# Mutating a nanobody against translation initiation factor IF-3

The target was translation initiation factor IF-3 from the endosymbiont GvMRE of Glomus versiforme, possibly just one domain of it. Its binding site consisted mostly of loops, and the binder was a 123-residue nanobody. All structures and binding effects described here were computed, and none was measured.

Target sequence: MAKLNNKKKPSSLYLINEQIPFVEVLLVGNSTGQENGIISKEKALKKAQEQRKDLVCFRLPDPSKETLAVCKIIDYQKYLYELKKKPKTQKNVLKKIELTYRIGEKDEKTKIEKIKKWLENNHQVKVSLKMVGREREHKDLVLEKCKNIIANLQLQSKEIKLQGKIKLQGKIYNFLLQKVSKNTNIYANNQPVS

Starting nanobody: QVQLQESGGGLVQAGSSLRLACAATGSISNIYAMGWYRQAPGKQRGMVAIIYSNGRTGYADSVKGRFTISRDNAKNTVYLQMNSLKPEDTATYYCHALKVRFIEGGFLSAIYWGQGTQVTVSS

Computed backbone of the complex, before any changes:
Amino acid sequence: MAKLNNKKKPSSLYLINEQIPFVEVLLVGNSTGQENGIISKEKALKKAQEQRKDLVCFRLPDPSKETLAVCKIIDYQKYLYELKKKPKTQKNVLKKIELTYRIGEKDEKTKIEKIKKWLENNHQVKVSLKMVGREREHKDLVLEKCKNIIANLQLQSKEIKLQGKIKLQGKIYNFLLQKVSKNTNIYANNQPVS
Amino acid sequence: QVQLQESGGGLVQAGSSLRLACAATGSISNIYAMGWYRQAPGKQRGMVAIIYSNGRTGYADSVKGRFTISRDNAKNTVYLQMNSLKPEDTATYYCHALKVRFIEGGFLSAIYWGQGTQVTVSS
């Protein structure tokens, strides 16, 4: 019987097994090296089934460069389990902090140090800069303060990245910061541009 | 949500041609690739052809030179032109679409399937 329809949204972190829609893949990852190479998806899936494992796609193809999807044969449930066991930095909690444009210098330093500590612990930080009174008439200056906060943080740690753009919502500029972690998926910096 | 609607299947003689169409509706932004699978009775579902968002294509060896996948972006429709049909091409043909959202550390994906359209090639 044909597989039932219509999954509506991403269902997993990776494409696995029958979900892999590519005709050929680059199979990698065995210590033998003899099993690395270009192979049809169907043959790769059969090999995974024979080993009672899963075919997992770790990198999407880049059609503009004629690269292939990169896949491995692994025990997917064991792999997910091992990811969940990673120490102390496995939770990326969203932390939120609010400042005003005219925040005092001492209070600003305190909040900046809190932001730094959260980023060092691999938390994502949403920074909200609230405009009060006539500050709403000088949005460009308030935006520049947001940019200066980001720039100063990045001078102290090059790994801090602004996620997306600084967004104005009502009276509040919001921006999202995250430190690029060594323990993130290896494809974060090599994602295909489509 | 992406909805996929196939059309164009039927019964034809060996050596004939058919053209399948797959219209995509719904939340169709960020479709990374679309393509066709087929499944014959008693066999595993197999890849036929894929077309990426930049227009590049790929084909299974069994159909190279006979089948052509193409896309009409104005209609959000992918076509499979099937020439020189053989009895071995008899199968239910399924359209699929792959949506991708890139995230830190990787990507999230969803694959959507059509209901299938029957192609039968008589000798």

Numbering is sequential along each chain and follows no antibody scheme. The starting nanobody covered two target stretches, Leu13 to Val23 and Leu60 to Glu66, using its framework and all three CDR loops. Each step introduced one or more mutations into the baseline, meaning the best design so far, and was compared with it.

## Step 1: Tyr59Leu/Leu98Phe

In the Tyr59Leu/Leu98Phe variant, predicted recognition of the target was poorer than in the baseline. Tyr59 in CDR2 had only grazed target Val23, while Leu98 in CDR3 had rested against target Leu15 and Phe22. The variant had no reliable binding pose. A bulkier ring at position 98 may have crowded the interface, but this step could not separate the two mutations.

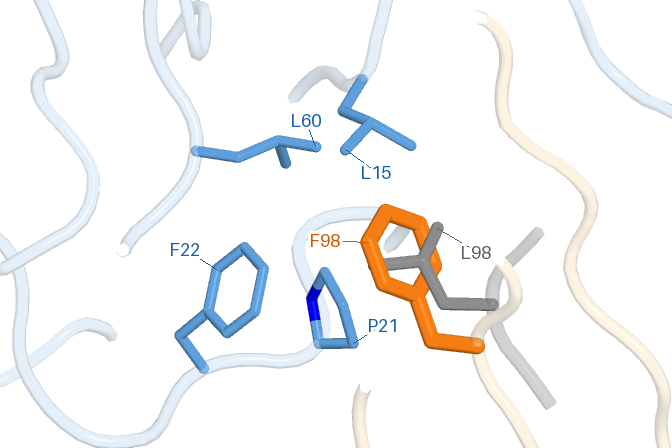
Leu98Phe near target Leu15, Pro21, Phe22 and Leu60, with the old side chain gray, the new one orange and target residues blue. Only one of the repeated predictions is pictured each time, with dashes for its possible hydrogen bonds; only those that persist from model to model count as bonds in the text.

## Step 2: Tyr32Ala

As a result of Tyr32Ala, predicted affinity was lost. Tyr32 in CDR1 had lain against target Phe22, Leu60 and Pro61 and formed a hydrogen bond to the Pro61 backbone. Alanine's methyl group could hardly replace a ring spanning both target stretches, and no dependable pose emerged.

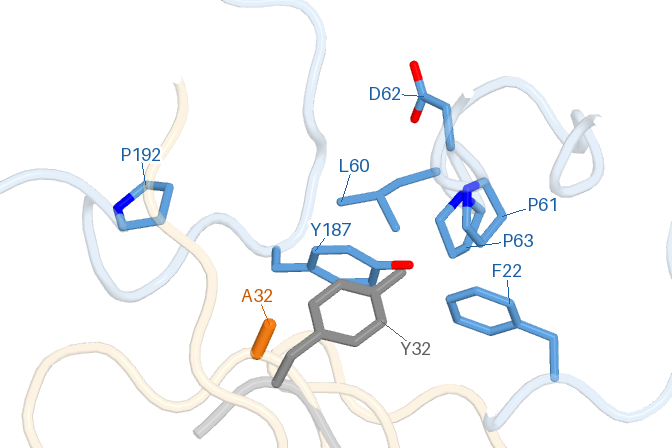
Tyr32Ala with target Phe22, Leu60, Pro61 and Pro63.

## Step 3: Tyr32Pro

For Tyr32Pro, the predicted verdict was detrimental. The complex again could not be modelled with confidence. Proline is nonpolar but lacks tyrosine's reach toward target Phe22, Leu60 and Pro61, and its restricted backbone may also have distorted CDR1.

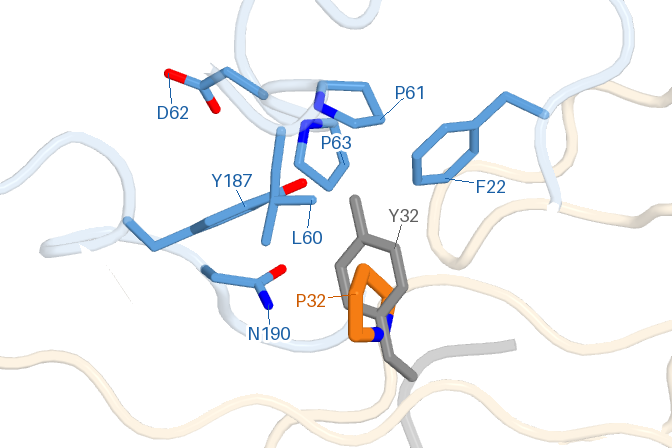
Tyr32Pro beside target Phe22, Leu60, Pro61 and Pro63.

## Step 4: Tyr32Trp

Tyr32Trp yielded a binder predicted to grip the target about as firmly as the baseline. In a shifted pose, tryptophan kept the contacts with target Phe22, Leu60 and Pro61 and added Pro63, but lacked the hydrogen bond. This suggested that a broad aromatic face mattered more than that bond. With nothing gained, Tyr32 stayed.

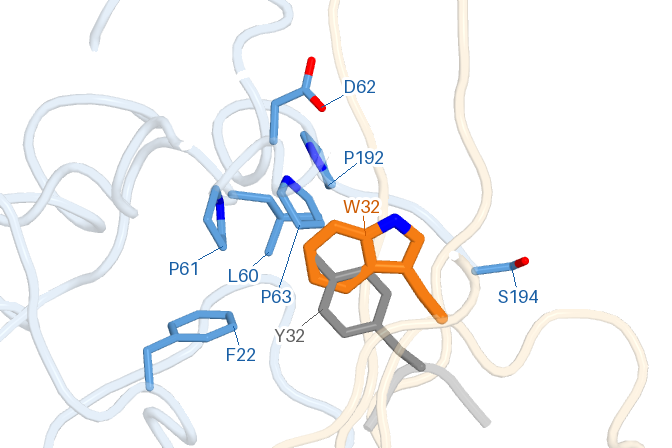
Tyr32Trp among target Phe22, Leu60, Pro61 and Pro63.

## Step 5: Gly106Ser

The Gly106Ser variant came out at parity in predicted affinity. Gly106 in CDR3 had brushed target Ala188. The pose moved, and serine found no lasting partner on the target, so its hydroxyl apparently added nothing. The starting design remained the baseline.

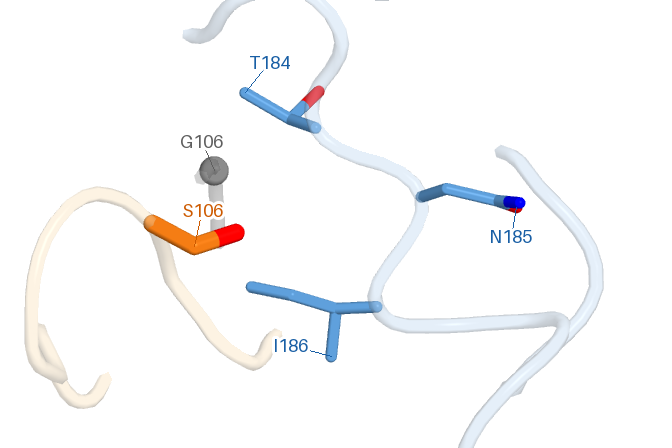
Gly106Ser near target Thr184, Asn185 and Ile186, with the old binder laid onto the new pose.

## Step 6: Phe102Tyr

Once Phe102Tyr was in the sequence, predicted affinity was higher. This CDR3 ring leaned on target Leu60 both before and after gaining its hydroxyl, which formed no evident hydrogen bond with the target. The pose shifted, however, and binder Phe107 gained a contact with target Cys57, so the benefit may have come from a better-seated loop. The variant became the baseline.

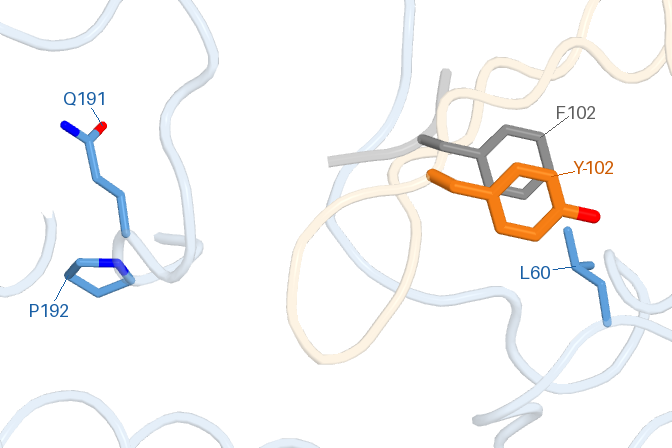
Phe102Tyr with target Leu60, Gln191 and Pro192.

## Step 7: Ile103Leu

In the Ile103Leu variant, predicted recognition was roughly equal to that of the baseline. Ile103 in CDR3 had made only glancing contact with target Leu13. After a change of pose, leucine instead skimmed target Asn185, Ala188, Asn189 and Gln191. One set of marginal contacts had replaced another, and the mutation was not kept.

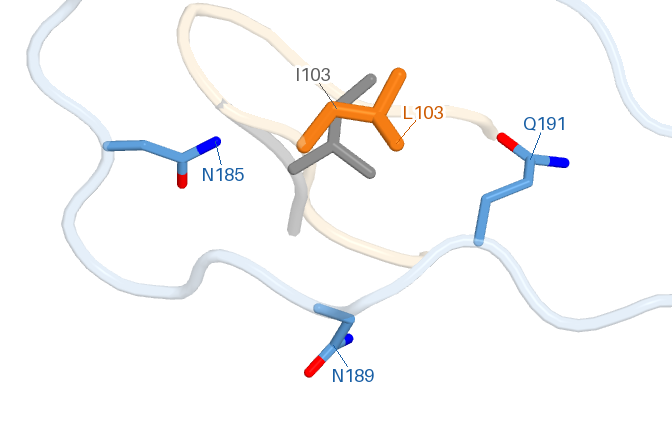
Ile103Leu near target Asn185, Asn189 and Gln191, with the old binder superimposed on the new pose.

## Step 8: Leu98Phe

With Leu98Phe, a great deal of predicted affinity was lost. Leu98 had sat against target Leu15, whereas the variant had no trustworthy pose. Both side chains are hydrophobic, so the rigid, larger ring was probably a poor fit. This mutation could have accounted for the loss in step 1, although the baseline had since changed.

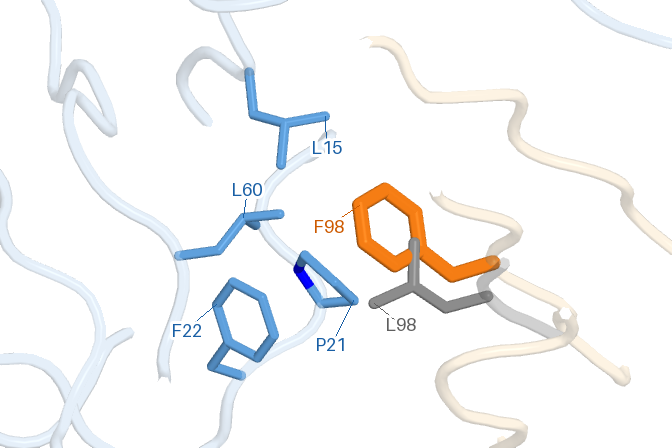
Leu98Phe beside target Leu15, Pro21, Phe22 and Leu60.

## Step 9: Tyr32Arg/Ser109Asp

The predicted verdict on Tyr32Arg/Ser109Asp was strongly detrimental. In this baseline, Tyr32 had contacted target Phe22, Leu60 and Pro63 and hydrogen-bonded to the Pro61 backbone. Ser109 in CDR3 had touched target Leu15 and bonded through its own backbone to target Ser11. The variant could not be placed reliably. Both mutations put charge beside nonpolar surface, so either or both could have been responsible.

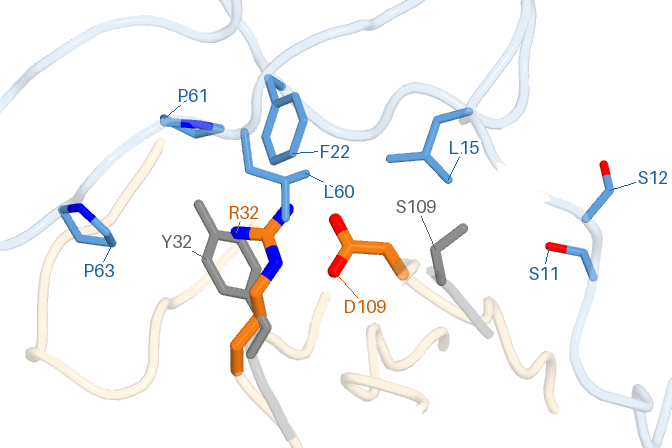
Tyr32Arg/Ser109Asp laid onto the earlier pose, with target Ser11, Leu15, Phe22, Leu60, Pro61 and Pro63.

## Step 10: Tyr32Glu

Tyr32Glu produced a binder expected to hold the target far less firmly than the baseline. No credible pose remained. Glutamate removed the ring that had covered target Phe22, Leu60 and Pro63, and its carboxylate cannot donate a hydrogen bond to the Pro61 carbonyl. Burying a charge against this nonpolar patch was probably costly as well.

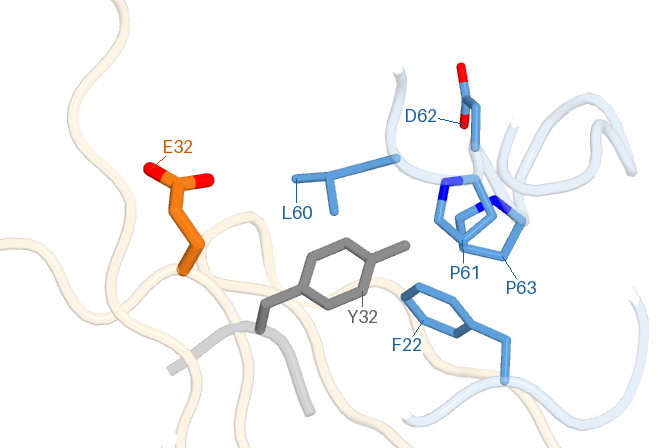
Tyr32Glu with target Phe22, Leu60, Pro61 and Pro63.

## Step 11: Val100Met

The Val100Met variant showed a large loss in predicted affinity. Val100 in CDR3 had pressed against target Leu60, and with methionine the binding mode became uncertain. Valine is short and beta-branched, so a longer, flexible chain may have overfilled the space or loosened the loop.

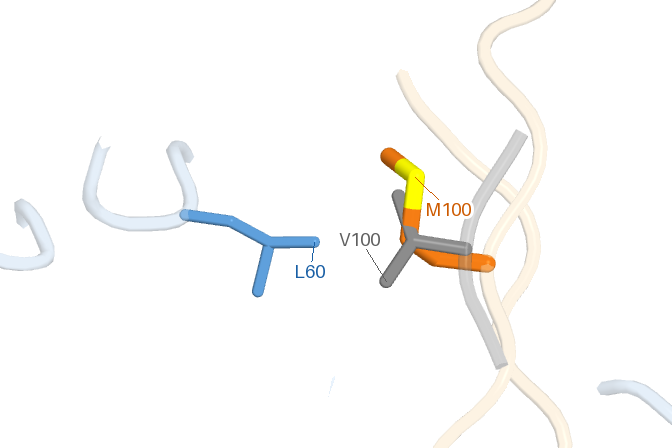
Val100Met next to target Leu60.

## Step 12: Leu98Asp

Once Leu98Asp was introduced, predicted affinity was much lower. Leucine's contact with target Leu15 gave way to a complex with no well-defined pose. Aspartate is branched like leucine but charged, and costly to strip of water. Together with step 8, this suggested that position 98 needed both nonpolar character and moderate size.

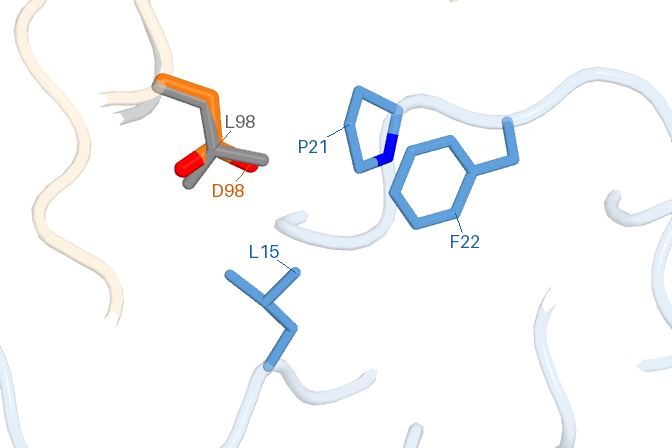
Leu98Asp laid onto the earlier pose, near target Leu15, Pro21 and Phe22.

## Step 13: Ile111Ala

In the Ile111Ala variant, predicted recognition improved over the baseline. Ile111 in CDR3 had contacted target Leu15 and Gln19, while alanine made no consistent contact. As the pose shifted, binder Tyr37 also lost its hydrogen bonds to the backbone of target Glu18 and Ile20, and binder His96 left target Pro21. These losses did not explain the improvement. The new baseline carried Phe102Tyr/Ile111Ala.

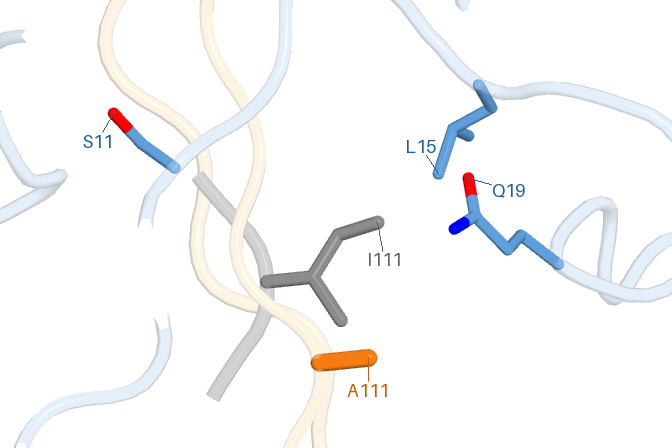
Ile111Ala near target Ser11, Leu15 and Gln19.

## Step 14: Ser109Gln

As a result of Ser109Gln, predicted affinity fell sharply. Ser109 had formed a backbone-to-backbone hydrogen bond with target Ser12, bonded to the backbone of target Tyr14 and touched Leu15. The variant gave no convincing pose. Glutamine is also polar, but was probably too long for a spot where the two backbones ran so close.

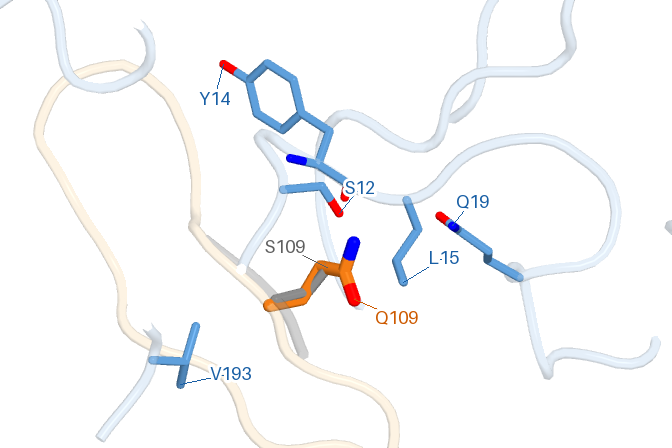
Ser109Gln laid onto the earlier pose, with target Ser12, Tyr14, Leu15 and Gln19.

## Step 15: Arg101Ser/Ile103Pro

For Arg101Ser/Ile103Pro, the computed verdict was severely detrimental. Arg101 had had no persistent target contact, and Ile103 had just reached target Leu13, so lost contacts hardly explained why the pose became unreliable. Either mutation might have reshaped CDR3, with proline removing a backbone hydrogen-bond donor, but their effects were not separated.

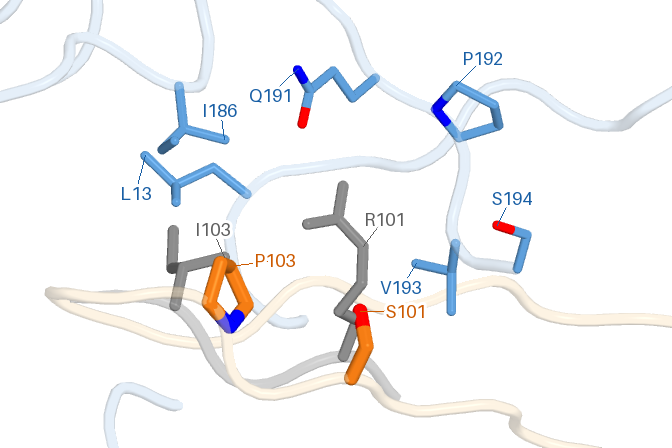
Arg101Ser/Ile103Pro laid onto the earlier pose, near target Leu13, Ile186, Gln191 and Pro192.

## Step 16: Gly106Ala/Ala111Ile

Gly106Ala/Ala111Ile yielded a binder predicted to grip the target more firmly than the baseline. Gly106 had only skirted target Tyr14, whereas alanine settled against it. The restored Ile111 again met target Leu15 and Gln19. Binder Tyr37 recovered its hydrogen bonds to target Glu18 and Ile20, and binder His96 returned to Pro21.

This variant became the baseline. It differed from the step 6 design only by Gly106Ala and had overtaken that design's successor, which indirectly credited the alanine. Its methyl group may have offered Tyr14 a small nonpolar surface that the more polar serine, tried on an earlier baseline, did not.

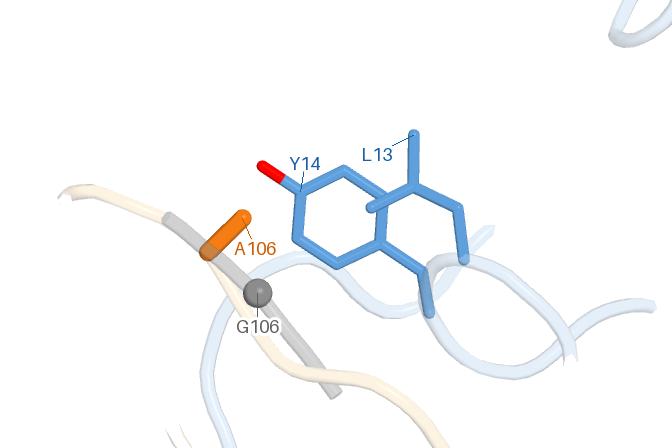
Gly106Ala beside target Leu13 and Tyr14.

## Step 17: Ile103Leu

The Ile103Leu variant registered a loss in predicted affinity. The faint contact with target Leu13 disappeared and the pose moved. Binder Gln44 gained a hydrogen bond to target Gln49, but the backbone of binder Gly105 lost its bond to target Tyr14. The same mutation had been neutral in step 7, so its cost may have depended on how closely the loop now engaged Tyr14.

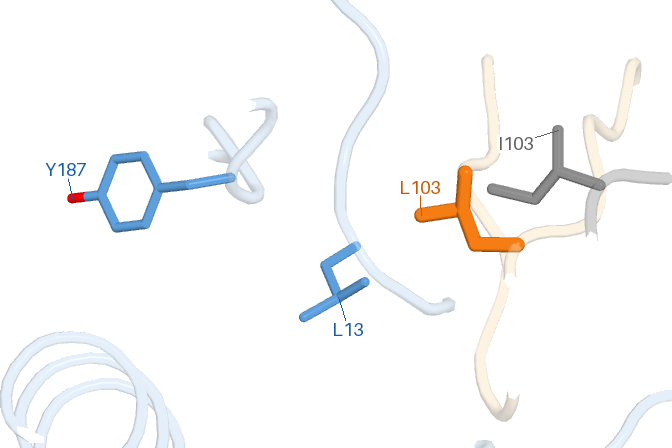
Ile103Leu near target Leu13 and Tyr187.

## Step 18: Ala110Ser

With Ala110Ser in the sequence, predicted affinity was essentially unchanged. Ala110 in CDR3 had made no stable target contact, and serine added a hydrogen bond to target Ser11. An exposed bond often merely replaces one with water, which may be why it brought no gain. The mutation was not retained.

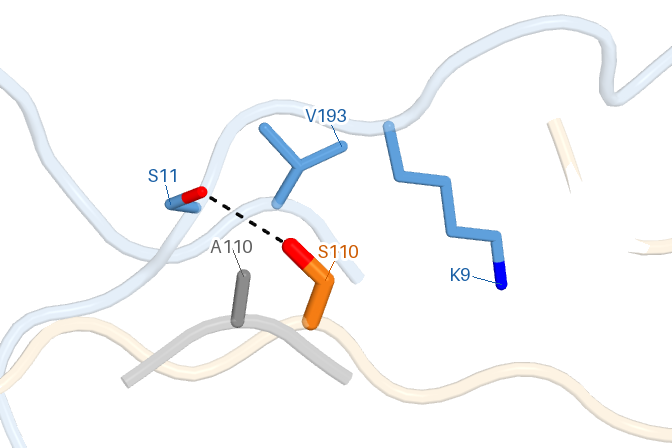
Ala110Ser with target Lys9, Ser11 and Val193.

## The resulting design

The best design came from step 16 and differed from the start by Phe102Tyr/Gly106Ala. It was predicted to bind far better than the starting nanobody, although confidence in its modelled interface was only moderate.

Final nanobody: QVQLQESGGGLVQAGSSLRLACAATGSISNIYAMGWYRQAPGKQRGMVAIIYSNGRTGYADSVKGRFTISRDNAKNTVYLQMNSLKPEDTATYYCHALKVRYIEGAFLSAIYWGQGTQVTVSS

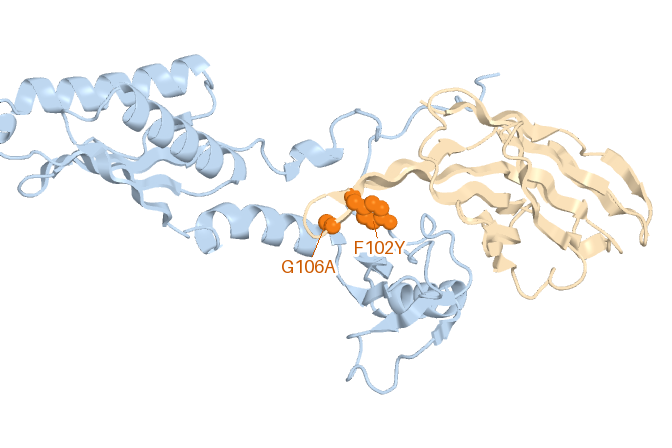
The whole final complex, with the target pale blue, the binder pale orange and the side chains that differ from the start as orange spheres.

## What this target wants from a binder

The predictions favored close nonpolar contact with target Leu15, Pro21, Phe22 and Leu60. In the binder, that meant an aromatic ring at position 32 (tyrosine or tryptophan), leucine at 98, a compact valine at 100 and tyrosine over phenylalanine at 102. Binder Tyr37, Met47, Ile50, Tyr52 and His96 surrounded target Pro21 and its neighbors, and Phe107 bridged Tyr14 and Leu15 to the stretch from Cys57 to Leu60, although none of these binder positions was mutated.

Along target Ser12 to Tyr14, the models favored a closely fitted CDR3 held by backbone hydrogen bonds, with small side chains: alanine at 106 and serine at 109. Isoleucine was the safer choice at 103, while the preference at 111 remained unsettled.

The predictions argued against small or charged residues at 32, extra bulk at 98, 100 or 109, and charge at 98. They also offered little reward for an added hydrogen bond at the edge of the site.